Side-chain replacements in a minibinder against a lasso peptide B2 protein

A surface made largely of loops poses an awkward chemical problem. Nonpolar side chains lie among polar ones and backbone amides, so a binder must cover the greasy parts without stranding polar groups that lose their water. Here that surface belongs to the lasso peptide biosynthesis B2 protein of Gammaproteobacteria, and the sequence may represent one domain of it.

Target: MILVLVQKIRSAYNLPFREKFWFLFLYPYSGLIRAMILLIPFRKIAMYLGKYHHNYQLSCLASDKQLGIARRIGHVIKLVARYTPWDSKCFVQVIMARTLLGWYQIPYVIHFGARLTRQKKKPMTAHTWIKVGPWIITGRQGHQSYGVVGSYLAHSISTDVSVSQQI

Starting 80-residue minibinder: MKITVAVDDTGKDGSFDLIFFYDNGKSPGQRKAKAKNPDEALDAFVAMLRANGINDPEKIEKLLKKLKKILESYFSKSSF

Modelled complex:
């Protein structure tokens, strides 16, 4: 028990400074997200995820810098999910990723998938994952067995459009 | 103006569909295109820029360099 706690502290300590801040923020935030999912209707949470889109095969393009940041975000979220006392399921992880990606204005697509089961009591299971460019940042494990039933997209690539560009 | 480029590269003939999402501060919009190769994607992007009033060749060239790099990165990484 104490050895596991030491390993958790040591893993967080070895992160770069920015990622230490992400970890310290996300740790309690994952608990808040878990409570939010239980108390708030999905429709209101979905407004936070992004704009619904009917093309479920879309990938948002991102620069190499954005891809690097997104990969590190996914790594820190995996650590938070491993080391929190509560269960951080796929939807909690997607919301954590969406929040940090939003801080860095990194475009993404969130996919929700469904799969039929052989169980009569639970005929369908769901999964969610978040994609930046060609990479799945959270929820990669097992996602291929799910058919996409919904996608939420958020975007930003800034241009410096001068006001002198009018007419 | 904020622009996001999304791609659907699941076509079997090597072509891909593009969506340019843009927000010019008044109303968000989108513009769809199909491209057989990255050069057609760049041409479609220029058309979208000009349709939104961005005609300065220097700005267009900067944005094209960014998009070209992003497309190359995407296709090099998506093969895995």
């Amino acid at each position: 028990m104490i050895l596991v706690l030491v390993q958790k502290i040591r893993s967080a300590y070895n992160l770069p400074f920015r990622e230490k801040f992400w970890f310290l923020f996300l740790y309690p935030y994952s608990g808040l997200i878990r409570a939010m999912i239980l108390l708030i209707p999905f429709r209101k949470i979905a407004m936070y995820l992004g704009k619904y889109h009917h093309n479920y095969q879309l990938s948002c393009l991102a620069s190499d810098k954005q891809l690097g940041i997104a990969r590190r975000i996914g790594h820190v979220i995996k650590l938070v999910a491993r080391y929190t006392p509560w269960d951080s399921k796929c939807f909690v992880q997607v919301i954590m990723a969406r929040t940090l990606l939003g801080w860095y204005q990194i475009p993404y697509v969130i996919h929700f998938g469904a799969r039929l089961t052989r169980q009569k009591k639970k005929p369908m299971t769901a999964h969610t994952w978040i994609k930046v460019g060609p990479w799945i940042i959270t929820g990669r494990q097992g996602h291929q067995s799910y058919g996409v039933v919904g996608s939420y997209l958020a975007h930003s690539i800034s241009t410096d459009v001068s006001v002198s560009q009018q007419i | 103006m904020k622009i996001t480029v999304a791609v659907d590269d699941t076509g079997k003939d090597g072509s891909f569909d593009l969506i340019f999402f843009y927000d010019n501060g008044k109303s968000p919009g989108q513009r769809k295109a199909k491209a057989k190769n990255p050069d057609e994607a760049l041409d479609a992007f220029v058309a979208m820029l000009r349709a939104n009033g961005i005609n300065d060749p220097e700005k267009i060239e900067k944005l094209l360099k960014k998009l070209k790099k992003i497309l190359e990165s995407y296709f090099s990484k998506s093969s895995f």

All structures and binding outcomes here are predicted, and none is measured.

Initially, the binder's first strand hydrogen-bonds through V5 and V7 to the backbone of target L61 and S59. Its second strand meets target L58 and L153, and its second helix covers target L61 and P134. Replacements always refer to the binder. A script chooses them, and each mutant is built on and compared with the template, the best design so far.

T4I/S78A changes a first-strand threonine that rests against target H155 and a second-helix serine that grazes target P134. The mutant underperforms in silico. No reliable bound arrangement emerges, so the cost of removing either hydroxyl cannot be traced to particular contacts.

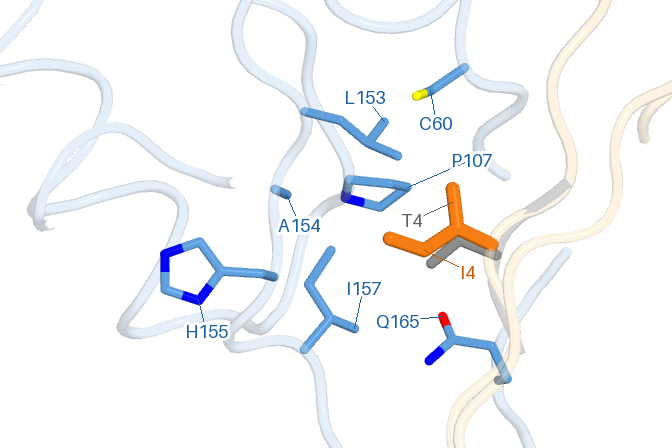
T4I near target L153, H155 and I157, with the old side chain gray, the new one orange and target residues blue. The close-ups each come from a single predicted structure, whose polar contacts are dashed; some don't hold up in repeat predictions, and the text doesn't count them.

T4Q/A6F, again from the starting design, replaces the same threonine and a strand alanine beside target L58 and C60. This pair is predicted to improve binding. Q4 lies along target S156, I157 and S158, while F6 touches target S59 and C60 and reaches V109 and L153. The ring probably fills nonpolar space beyond a methyl group's reach, although glutamine may share the credit. Both replacements enter the template.

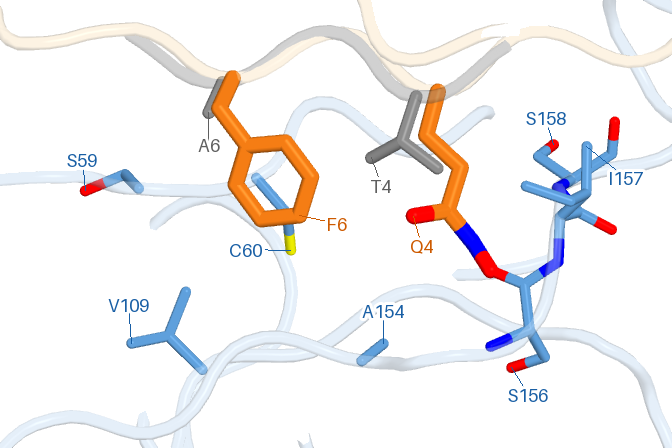
T4Q/A6F with target S59, C60, V109, S156 and I157.

In V7I/K66E/I70R, the valine pairs with the backbone of target S59 and touches L61. On the second helix, K66 has no lasting partner and I70 lies against target L61, A62 and S63. The combination is expected to enhance affinity. I7 keeps the valine's contacts, E66 brushes target I157, and R70 hydrogen-bonds to the backbone of target L61. The binder repositions, with V5 trading its bond to target L61 for one to S156. Arginine plausibly suits this spot because it can cover leucine while donating to a carbonyl, but its contribution is not isolated. All three are carried forward.

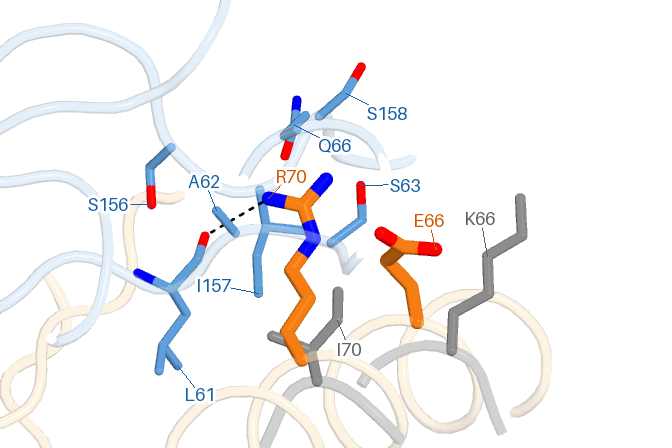
I70R and K66E with target L61, A62, S63 and I157.

P28Y/Y74V alters a loop proline with no persistent partner and a second-helix tyrosine that hydrogen-bonds to target S59 and touches L61, G133 and P134. Binding is predicted to be severely impaired. The complex cannot be modelled reliably. Valine is probably too short to span the tyrosine's patch and favors helices poorly, though losing proline could also disturb the binder's loop.

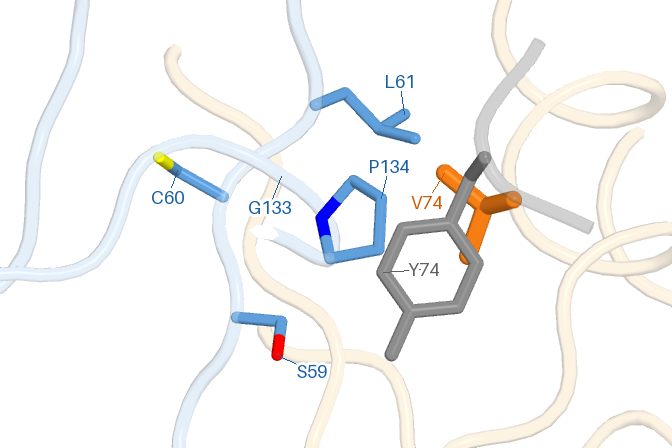
Y74V with target S59, L61, G133 and P134.

F21K/R70K/Y74H replaces the second-strand ring touching target H53 and L153, along with the helix residues bonded to target L61 and S59. It underperforms the template in silico. The binder shifts, K21 keeps only target L153, K70 loses the backbone bond, and H74 retains target L61 and P134 without S59 or G133. These combined losses probably explain the decline.

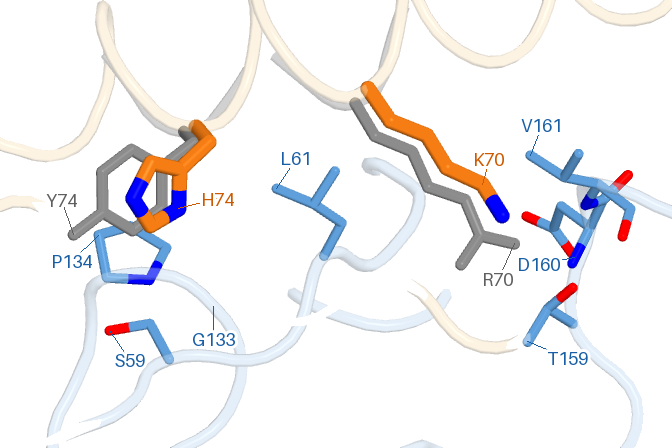
R70K and Y74H with target S59, L61, G133 and P134.

T10Y/F21K/F80W involves a loop threonine against target Q57, the ring beside target H53 and L153, and a terminal residue that skims target R71. A large reduction in affinity is expected. Neither new aromatic residue finds a stable partner, and K21 moves to target H155 as the binder shifts. Lysine is likely a poor substitute for a ring beside leucine, although the loss at target Q57 may matter too.

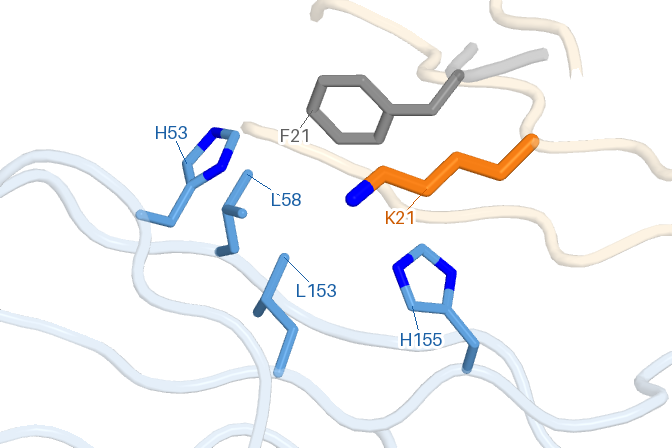
F21K with target H53, L58, L153 and H155.

I7A/F80R changes the strand isoleucine lying against target S59 and L61, plus the same lightly engaged terminus. This mutant underperforms badly in silico, yielding no dependable complex. Alanine can still make backbone bonds, so the likelier problem is lost nonpolar bulk and weaker strand preference. An effect of R80 cannot be excluded.

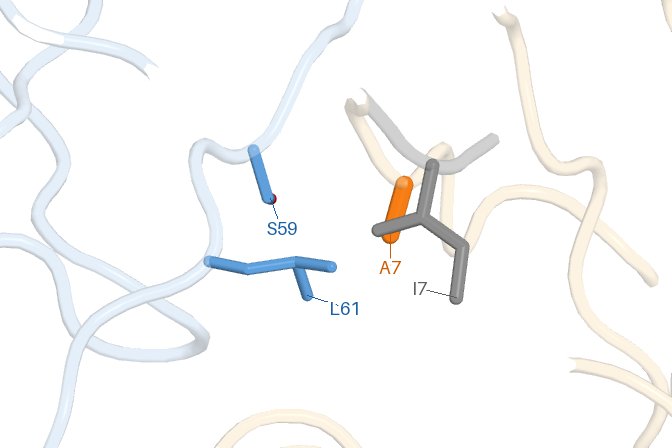
I7A with target S59 and L61.

I7V/R70A/Y74H replaces three residues that all touch target L61. The mutant is predicted to impair binding greatly, and its placement is too uncertain to assign contacts. Valine served at position 7 in earlier templates, so suspicion falls more on shrinking both helix residues, which would leave the leucine less covered.

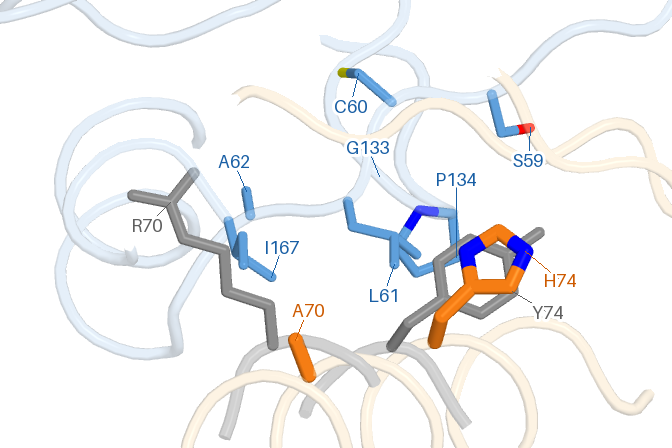
Y74H and R70A with target S59, L61, A62 and P134.

T10V/Y74F removes hydroxyls from the threonine beside target Q57 and the tyrosine bonded to target S59. The change is expected to reduce affinity. F74 keeps the ring's contacts but cannot form the hydrogen bond, V10 disengages, and binder I19 loses target L58. Polar character probably helps at one or both positions.

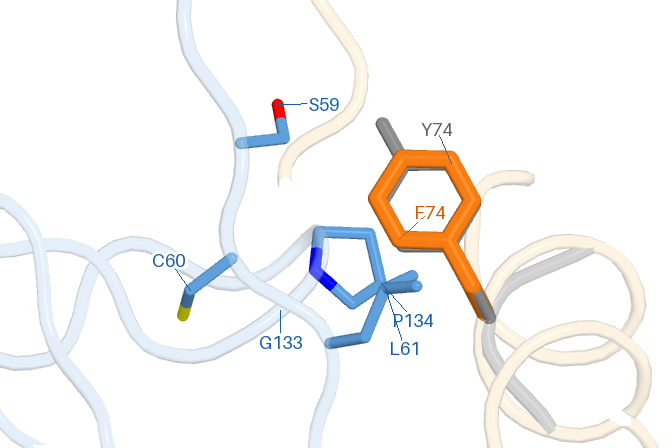
Y74F with target S59, L61, G133 and P134.

K2Y/F6I changes a first-strand lysine that grazes target T159 and V163, and the ring touching target L58, C60, V109 and L153. In silico, it underperforms by a wide margin. The binder moves and Y2 meets target I157 and S158, but I6 retains only target L58 and C60. This suggests that position 6 needs reach as well as hydrophobicity, although Y2 may contribute to the loss.

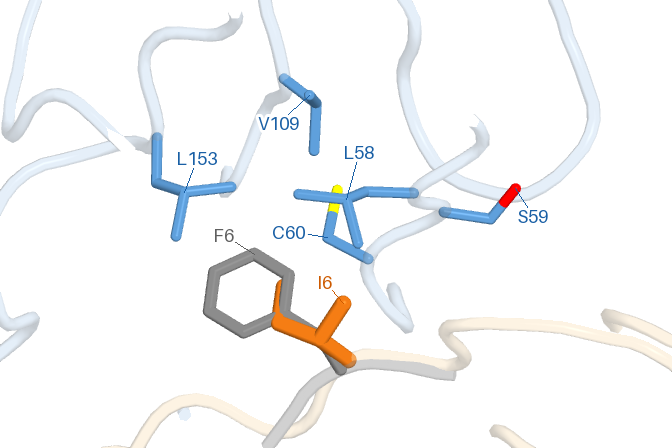
F6I with target L58, C60, V109 and L153.

M1T/K59R replaces the terminal methionine against target V163 and a second-helix lysine hydrogen-bonded to target S162. The prediction is impaired binding. T1 only brushes target S164 and I167, R59 has no consistent partner, and binder I3 and L63 leave target T159. A looser hold on the target's tail may be responsible. Binder V5 regains its backbone bond to target L61, evidently without compensating.

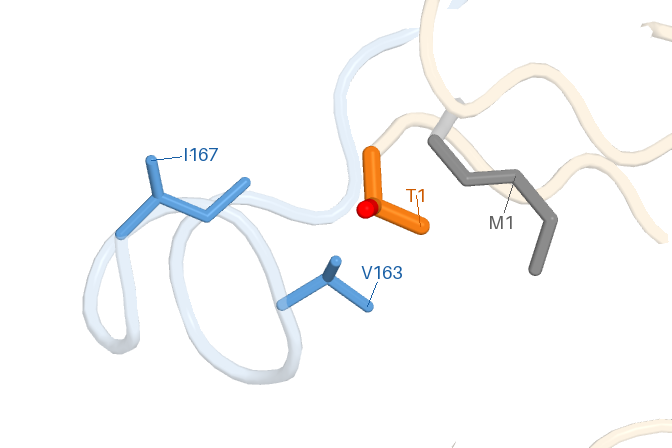
M1T near target V163 and I167, with the old binder laid onto the new pose.

I3V/S73A trims a first-strand residue against target T159 and a second-helix serine hydrogen-bonded to target D64. Predicted affinity is essentially unchanged. V3 forms a backbone bond with target T159, and A73 still touches target D64. Either the serine's bond is worth little or the new one offsets it.

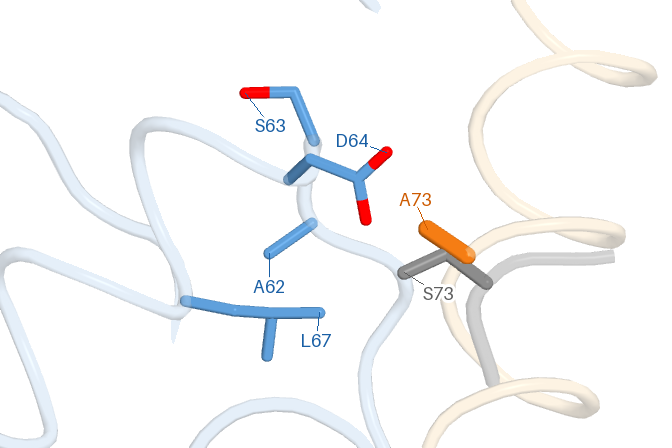
S73A with target A62, S63, D64 and L67.

With the template unchanged, F6L/F21T replaces both strand rings that meet target L153. This is predicted to impair binding. L6 keeps target C60 and L153 but loses L58 and V109, while T21 makes no lasting contact. As with isoleucine at position 6, the smaller side chains probably leave nonpolar surface uncovered.

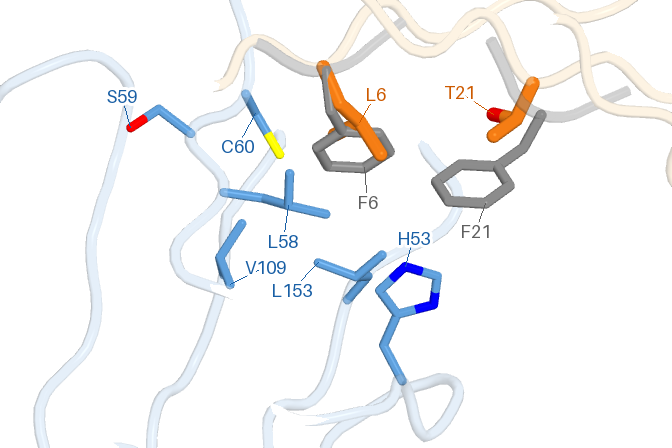
F6L/F21T with target H53, L58, V109 and L153.

I3V/K77Y again shortens the residue against target T159, and replaces a second-helix lysine that forms a salt bridge with target D64 and touches L67 and W135. It performs about as well as the template in silico and is not kept. V3 makes only glancing contacts. Y77 gives up the salt bridge and a backbone bond to target W135 but still touches both nonpolar residues, suggesting that this cover can suffice without the charge.

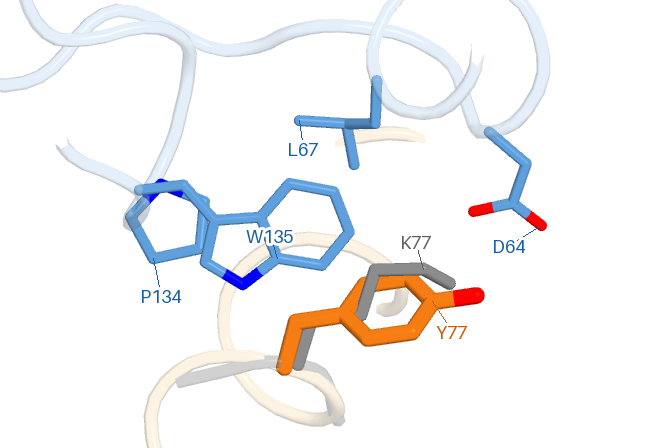
K77Y with target D64, L67, P134 and W135.

Q4H/Y74I changes the glutamine beside target S156 and the tyrosine spanning target S59 to P134. Affinity is expected to fall sharply, and no trustworthy bound model results. The resemblance to the Y74V mutant suggests that a branched aliphatic residue cannot replace this ring, though histidine's part is unknown.

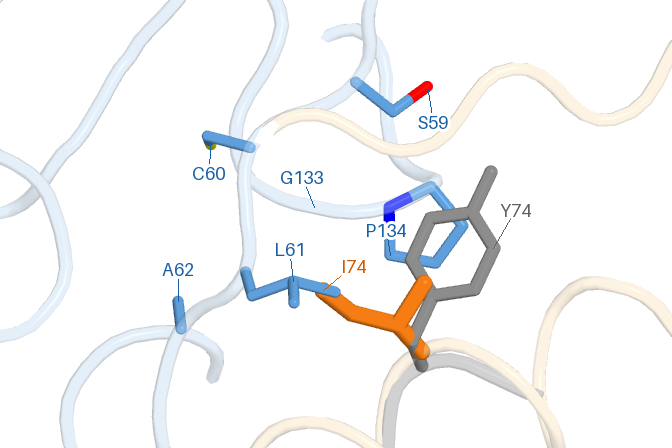
Y74I near target S59, L61, G133 and P134, with the mutant laid onto the template's pose.

T10S/S27G shrinks two loop residues, the threonine against target Q57 and a serine without a regular partner. The mutant outperforms the template in silico and replaces it. S10 stays against target Q57, and G27 remains unengaged. As the binder resettles, D8 hydrogen-bonds to target N55 and V5 pairs with target L61 in place of S156. Smaller loop residues may let the strand seat better, but the V5 pairing also appears in poorer mutants, and the local contacts do not explain the gain.

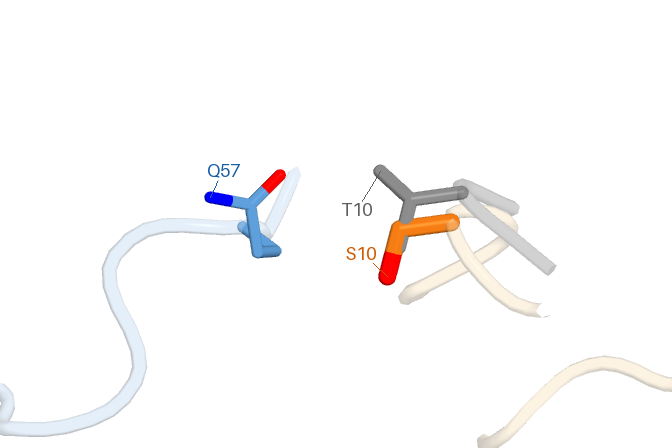
T10S with target Q57.

The best design overall carries T4Q/A6F/V7I/T10S/S27G/K66E/I70R. It far outperforms the start in silico, and its interface is predicted with confidence.

Final sequence: MKIQVFIDDSGKDGSFDLIFFYDNGKGPGQRKAKAKNPDEALDAFVAMLRANGINDPEKIEKLLKELKKRLESYFSKSSF

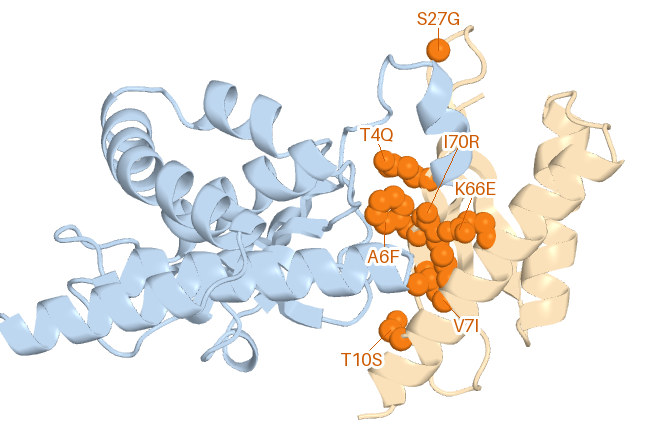
The final complex, with the target pale blue, the binder pale orange and side chains that differ from the start as orange spheres.

The predictions favor a strand that pairs through binder positions 5 and 7 with the backbone of target L61 and S59, keeping a branched nonpolar residue at 7. Phenylalanine at 6 reaches target V109 and L153, and another at 21 covers target H53 and L153. Polar residues suit the flanks, with Q4 at the backbone of target S156, D8 at target N55 and a small hydroxyl-bearing residue at 10 beside target Q57.

On the helix, the models favor arginine at 70 for both the side chain and backbone of target L61, and tyrosine at 74 across target L61, G133 and P134. The tyrosine's hydrogen bond is absent from the final model, so its ring is the more consistent feature. Binder positions 3, 73 and 77 appear tolerant. The changes to avoid are smaller side chains at 6, 21 and 70, alanine at 7, and above all branched aliphatic residues at 74, bearing in mind that each was tested only alongside other replacements.